# Substitutions in a nanobody modelled against PTS Man IIA

Target, PTS Man IIA from Lactobacillus (possibly one domain of the protein): MVQVLICTHEEMAVGVKKTAEFIMGPQKNLHAIAAYTDEHLDYQKMIAEFLAKHSSEPVVVLTDILGGSVNTTLGKMLDQYQNLHIISGVNLPMIVQLLLSNEKTLDETIQKTIAEAKNGIQYVNQTLTKQTSSLSDDF

Starting nanobody: QVQLVESGGGLVQAGGSLRLSCAASGFTFPILAVAWYRQAPGKEREWVAAILIRTGATKYADSVKGRFTISRDNAKNTVYLQMNSLKPEDTAVYYCYVFALGNYWGQGTQVTVSA

Predicted complex (target, then binder):
């Protein structure tokens, strides 16, 4: 089972996990670490312990900002942990797609997850203007 | 305004099958996901299965995996739950739920599985 770990600066990870589970119900494979908080002072050690605990499973870590300190720290861990995969720029469509995905490979899962995350970011004013057919007919 | 209508419930003997339907209308943006939940008397509502509408990807609760199949017919704006090998423990009101539209639930459809 793919393990999903949200790791962000501050409490964003906790809030995003709460929102995802409000919408989808509890998810046994969804976890959150709020870096730079009192409860998660040594988030790198916490992630390393998580990776070791799940050494036979893929772990996909979702981060807030590409190139931020959380992302850079995790990137340095890639040589040590073959089960570590990192996606930056977490949003709710990314989490939903990743948790519900059933693709043949993890690489296909990650690529589809990124595509759905990007597709979920839109300038809504423009999207509503460009629609030329009834959206209510498109499930 | 979004409307959800569940149907297909009923009384069935253990080992039997039912197909539930959830017809959706009134949405402006494409629906991301639809889930089925169920609630037995005196228990909390529990998640059963979900489907991503755009891709067709599915996920199931462990208690129903291998027995239930969620599917969609985008032309009819309808999501189905095929329930096979039914057990008395599956007795509940079944609700469909559209992801991220707030607390928009269908009215529910009763499924009763007799021993």
């Amino acid at each position: 089972m793919v393990q999903v770990l949200i790791c962000t600066h501050e409490e964003m990870a906790v809030g995003v996990k709460k929102t995802a589970e409000f919408i989808m119900g509890p998810q046994k494979n969804l976890h959150a670490i709020a870096a730079y908080t009192d409860e998660h002072l040594d988030y790198q050690k916490m992630i390393a312990e998580f990776l070791a605990k799940h050494s036979s499973e893929p772990v996909v870590v979702l981060t807030d900002i590409l190139g931020g300190s959380v992302n850079t720290t995790l990137g340095k861990m890639l040589d040590q942990y073959q089960n570590l995969h990192i996606i930056s720029g977490v949003n709710l469509p990314m989490i939903v797609q990743l948790l519900l995905s059933n693709e043949k490979t993890l690489d296909e899962t990650i690529q589809k997850t990124i595509a759905e995350a990007k597709n979920g970011i839109q300038y809504v004013n423009q999207t509503l203007t460009k629609q030329t057919s009834s959206l209510s007919d498109d499930f | 305004q979004v409307q959800l209508v569940e149907s297909g419930g009923g009384l069935v003997q253990a080992g039997g099958s039912l197909r539930l339907s959830c017809a959706a209308s009134g949405f402006t943006f494409p629906i991301l996901a639809v889930a089925w939940y169920r609630q037995a008397p005196g228990k909390e509502r529990e998640w059963v299965a979900a489907i991503l509408i755009r891709t067709g990807a599915t996920k199931y609760a462990d208690s129903v995996k291998g027995r239930f199949t969620i599917s969609r017919d985008n032309a009819k704006n309808t999501v189905y739950l095929q329930m096979n090998s039914l057990k008395p423990e599956d007795t509940a009101v079944y609700y469909c739920y559209v992801f991220a539209l707030g607390n928009y639930w269908g009215q529910g459809t009763q499924v009763t599985v007799s021993a």

Numbering is sequential along each chain, with no antibody scheme applied. All structures and binding outcomes here are predictions from modelled interfaces, and none is measured.

The site is largely helical. In the starting model, the nanobody's CDR1 reaches target V96, V124, T127, L128 and the C-terminal F139. CDR2 lies across target Q97, L100, K112 and E116, while CDR3 meets target I23, M24 and V96. Each round alters the running best, initially the starting nanobody, and is compared with it.

## Round 1: F29G

Binder F29, in CDR1, packs against target V124, T127 and L128. With glycine in its place, predicted affinity is lower, and no reliable pose emerges. Glycine removes the ring and loosens the backbone, probably leaving this mostly nonpolar patch uncovered. The starting design remains the running best.

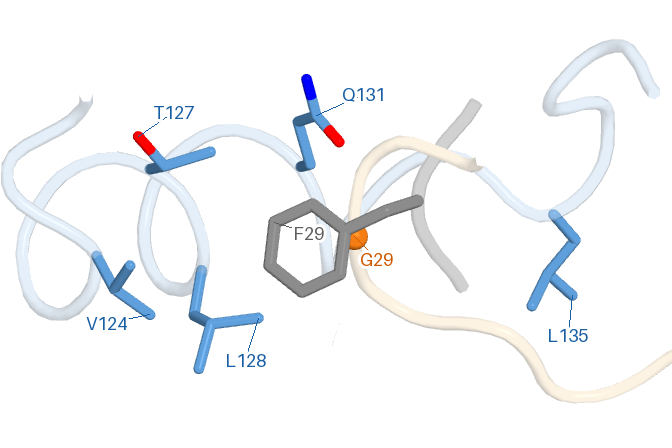
F29G beside target V124, T127 and L128, with the old side chain gray, the new one orange and target residues blue. Dashes in these pictures mark polar contacts in a single prediction; some don't hold up in repeat predictions, and the text doesn't count them.

## Round 2: F29Y/I53V/R54F

Binder F29 rests on the same patch, while in CDR2, I53 contacts target F139 and R54 forms a salt bridge with target E116. The combination ranks worse and is dropped. Its placement on the target is uncertain, so the effects of adding a hydroxyl, shortening a hydrophobic side chain and removing a charge cannot be separated.

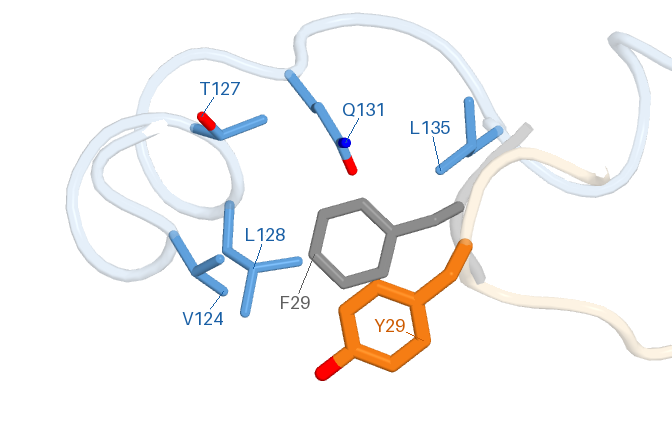
F29Y near target V124, T127 and L128, with the variant laid onto the earlier design's pose.

## Round 3: L52A

Binder L52, in CDR2, packs against target Q97 and L100. Alanine here is predicted to improve binding greatly, and the variant becomes the running best.

A52 only grazes those residues, but binder T55 gains a hydrogen bond to target Q97, binder R54 packs against target E116, and binder L32 reaches target P93. Binder Y37 loses its hydrogen bond to the target G25 backbone. Leucine probably holds the loop too far out, whereas a methyl group lets its neighbours settle.

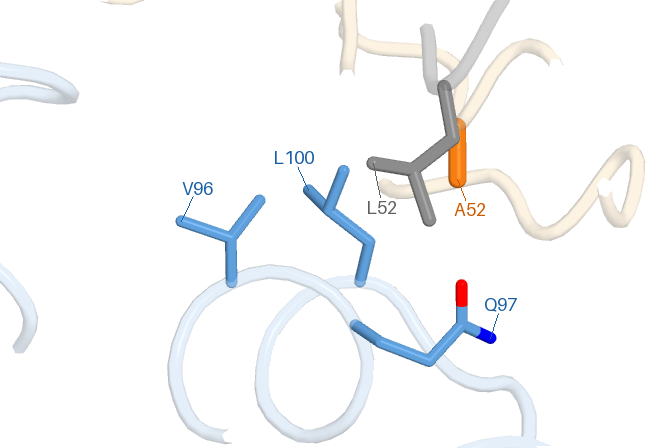
L52A beside target V96, Q97 and L100.

## Round 4: A52W

Binder A52 makes only light contact with target Q97 and L100. The tryptophan variant ranks far worse and is set aside. The model cannot place it with confidence, plausibly because an indole ring is too bulky for a space that already favors alanine over leucine.

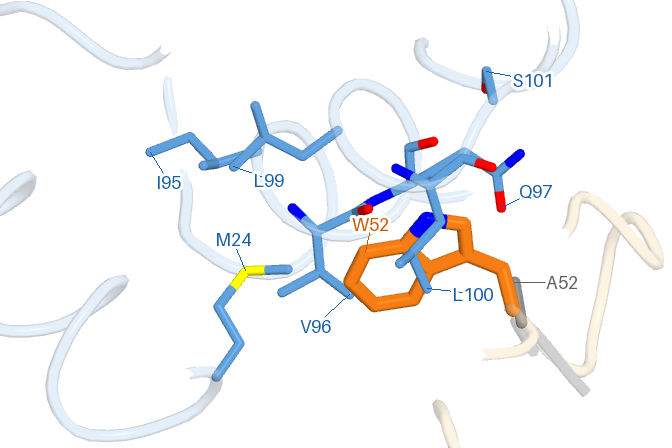
A52W near target V96, Q97 and L100, with the variant laid onto the earlier design's pose.

## Round 5: Y97H

Binder Y97, in CDR3, just brushes target I23. Histidine leaves predicted affinity about the same, so the running best stands. H97 has no consistent target contact, and binder K59 loses a hydrogen bond to target N29. The tyrosine apparently contributes little in this setting.

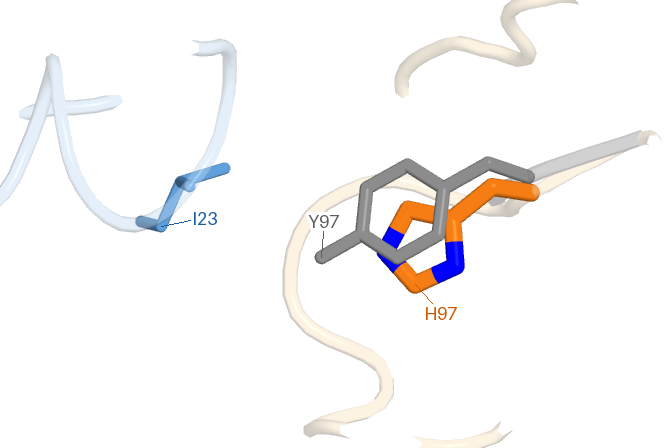
Y97H beside target I23.

## Round 6: F29G

In the design carrying L52A, binder F29 still covers target V124, T127 and L128. The predicted effect of glycine is strongly negative, and it is not kept. Again there is no dependable pose. The same direction in two backgrounds suggests that the phenyl ring helps anchor CDR1.

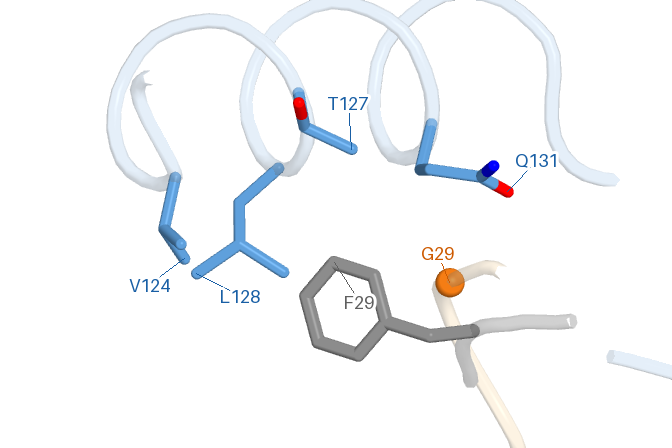
F29G beside target V124, T127, L128 and Q131.

## Round 7: R54S

Binder R54 both packs against target E116 and pairs with its charge. The serine variant underperforms in silico by a wide margin and is discarded.

S54 scarcely reaches target Q97 or E116, and neighbouring binder T55 loses its contacts with both. Binder T28 gains packing on target L128, while binder Y37 and W47 bond to the backbone of target F22 and M24, respectively. The penalty may reflect this wider rearrangement, so it cannot simply be assigned to the missing salt bridge.

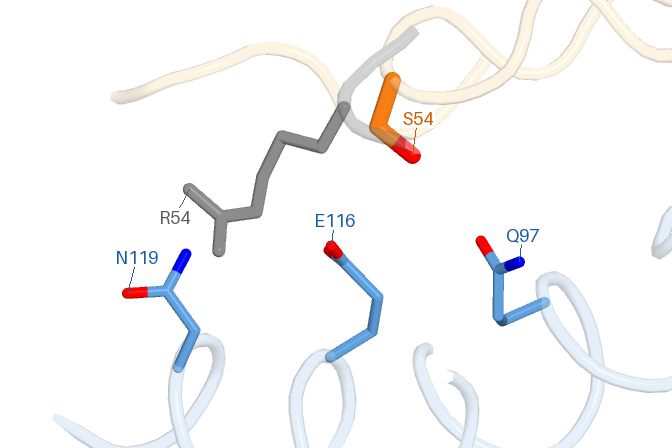
R54S beside target Q97, E116 and N119.

## Round 8: A50V

Binder A50, in CDR2, lightly touches target L100. With valine, predicted affinity is much lower, and alanine stays.

V50 packs against target M24 and L100, and binder Y37 and W47 gain contacts around target M24 and G25. However, binder T58 loses its backbone hydrogen bond with target L100, binder T28 loses one to target Q131, and binder F29 leaves target T127. The branched side chain probably acts as a wedge, gaining local packing at the expense of the overall fit.

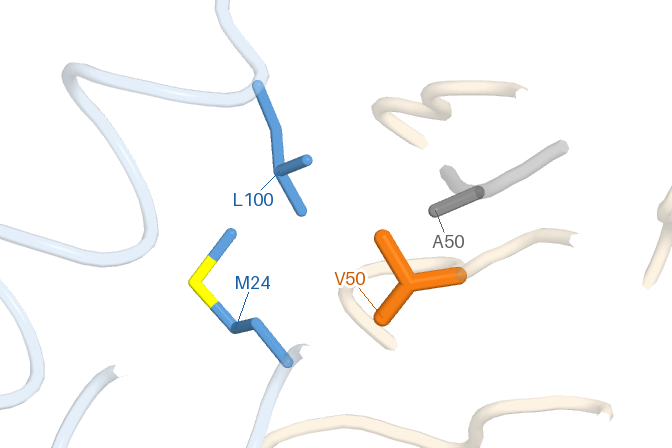
A50V beside target M24 and L100.

## Round 9: F27N/A52G/T58P

Binder F27, in CDR1, packs against target F139, binder A52 grazes target Q97 and L100, and binder T58 pairs backbone to backbone with target L100. Together the substitutions are predicted to impair binding severely, and none is retained.

No convincing pose results. Asparagine removes an aromatic ring, glycine adds flexibility, and proline lacks a backbone NH to donate. Any of these could contribute.

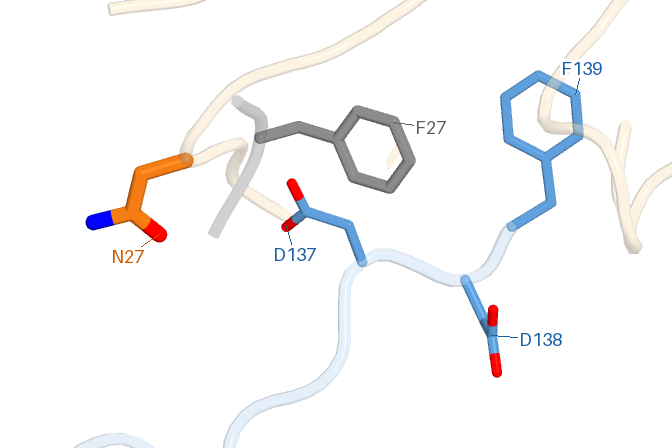
F27N near target D137, D138 and F139, with the variant laid onto the earlier design's pose.

## Round 10: F27P

Binder F27 lies against the target's terminal F139. Proline ranks far worse, leaving the running best unchanged. Without a trustworthy pose, lost aromatic packing cannot be distinguished from a distorted CDR1, although both variants lacking this phenylalanine fare poorly.

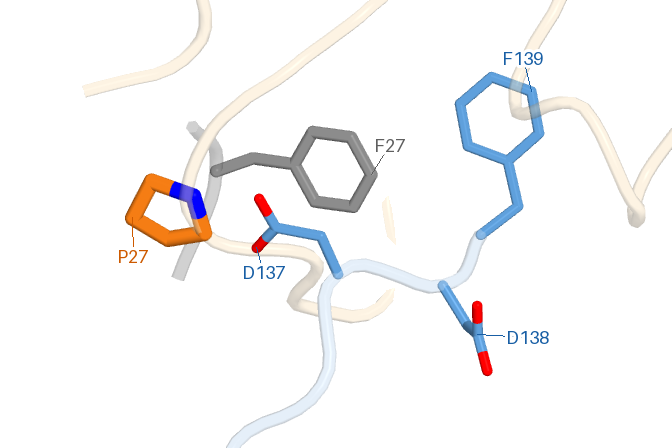
F27P near target D137, D138 and F139, with the variant laid onto the earlier design's pose.

## Round 11: A57G

Binder A57, in CDR2, packs against target L100. The glycine variant outperforms the running best in silico and replaces it.

G57 only skims target L100 and N102, but binder A52 now packs against L100, and binder D62 gains a salt bridge with target K28. Removing the methyl group may let CDR2 fit more closely around the target leucine.

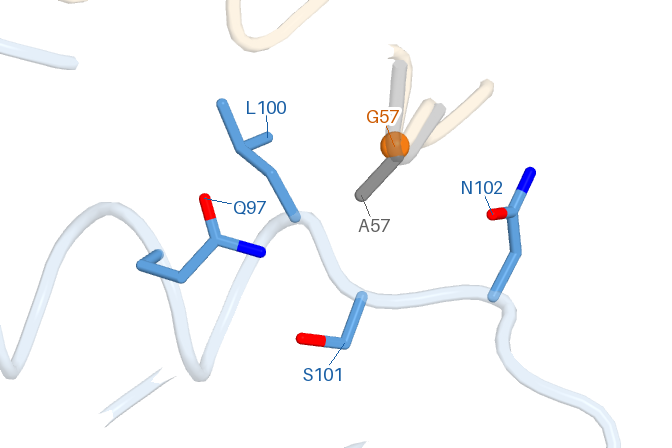
A57G beside target Q97, L100, S101 and N102.

## Round 12: Y97H/F99A/A100S

All three positions lie in CDR3. Binder Y97 brushes target I23, binder F99 packs against target I23, M24 and V96, and binder A100 contacts I23. Predicted affinity is higher, and all three substitutions join L52A and A57G in the running best.

Binder H97 now packs against target F22, binder A99 meets F22 and I23, and binder S100 has no persistent contact. Binder L32 gains target I23, binder Y37 gains target P26, and binder W47 bonds to the target M24 backbone, while the salt bridge from binder D62 disappears. A less bulky CDR3 may seat better here. Y97H alone was neutral earlier, but no substitution can be credited individually.

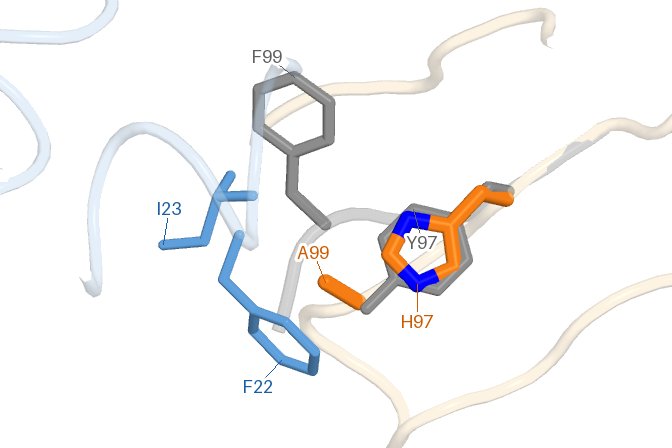
F99A and Y97H beside target F22 and I23, with the old binder laid onto the new pose.

## Round 13: R54A

Binder R54 retains its packing and salt bridge with target E116. The alanine variant ranks about level, and arginine stays.

A54 hardly touches E116, and binder Y37 loses target P26. The salt bridge therefore appears dispensable in this background. The contrast with R54S could reflect either the replacement residue or the intervening substitutions.

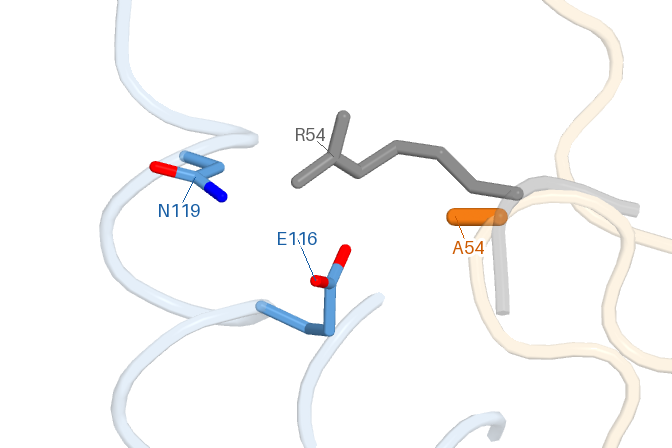
R54A beside target E116 and N119.

## Round 14: T55P/T58N/A99S

Binder T55 hydrogen-bonds to target Q97 and packs against Q97, K112 and E116. Binder T58 bonds to target L100 and N102, and binder A99 contacts target F22 and I23. The predicted effect is negative, and the set is dropped.

P55 keeps the packing but loses the hydrogen bond, and N58 keeps only its backbone bonds. S99 adds bonds to the backbone of target F22 and I23. Binder R54 trades target E116 for F139, while binder D62 regains target K28. The new contacts may not compensate for those of the threonine hydroxyls, though no single cause is isolated.

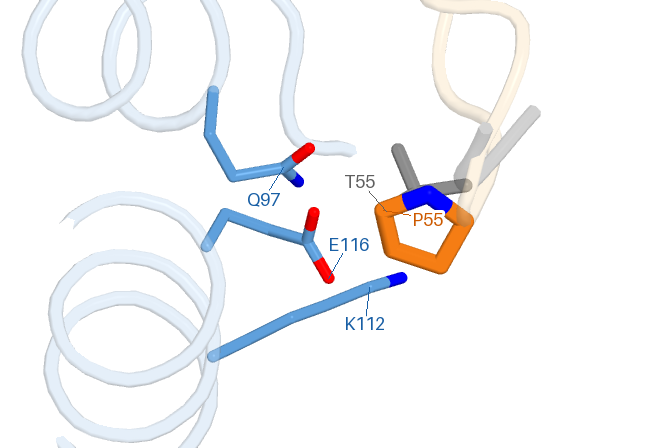
T55P beside target Q97, K112 and E116.

## Round 15: K59R

Binder K59, in CDR2, hydrogen-bonds to target Q27 and N29 and packs against Q27. Arginine makes little difference to predicted binding, so lysine is kept.

R59 preserves both bonds and adds one to the target L99 backbone, and binder D62 pairs with target K28. Packing on target Q27 and P26 is lost. Either long, positively charged donor seems to suit this polar loop.

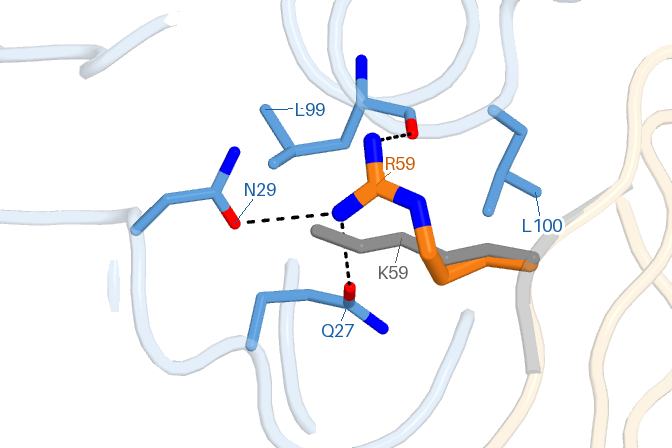
K59R beside target Q27, N29, L99 and L100.

## Round 16: T28V/R54K/K59H

Binder T28, in CDR1, grazes target L128 and Q131, binder R54 pairs with target E116, and binder K59 bonds to target Q27 and N29. This variant ranks far worse and is not carried forward.

V28 remains peripheral, K54 keeps the salt bridge, and binder D62 gains one with target K28. H59 reaches target Q27 but not N29, binder T58 loses its bonds to target N102, and binder L32 leaves target I23. A weakened polar network is a plausible cause, but the blame cannot be divided among the substitutions.

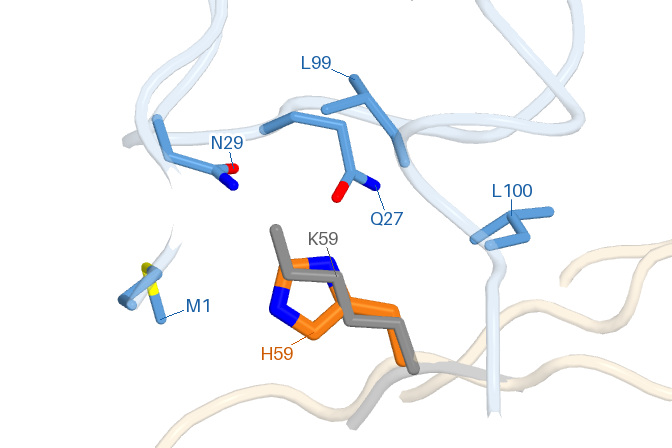
K59H beside target Q27, N29, L99 and L100.

## The final design

The overall best comes from round 12 and carries L52A/A57G/Y97H/F99A/A100S. It ranks far better than the start, with a confidently predicted interface.

Final sequence: QVQLVESGGGLVQAGGSLRLSCAASGFTFPILAVAWYRQAPGKEREWVAAIAIRTGGTKYADSVKGRFTISRDNAKNTVYLQMNSLKPEDTAVYYCHVASLGNYWGQGTQVTVSA

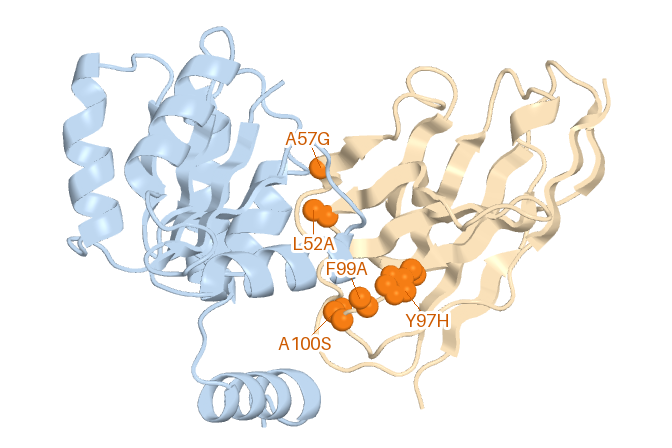
The whole final complex, with the target pale blue, the binder pale orange and side chains that differ from the start as orange spheres.

## What the predictions favor

This target appears to want a close fit around its L100. The predictions favor small binder residues there: alanine at 50 and 52 and glycine at 57. Beside target F22 and I23, they favor binder H97, A99 and S100 as a set.

Larger hydrophobic side chains belong in CDR1, with binder F29 against target V124 and L128, and binder L32 against target I23, P93 and V96. Binder F27 is best retained too, although it is not among the final contacts.

The polar contacts favor threonine at binder 55 for target Q97, threonine at binder 58 for the target L100 backbone and N102, and lysine or arginine at binder 59 for target Q27 and N29. Binder R54 complements target E116, though alanine serves about equally in the final background.

The predictions argue against added bulk at binder 50 or 52, glycine at 29, proline at 27 and, in the background tested, serine at 54. They also caution against gaining a local contact at the cost of the surrounding fit.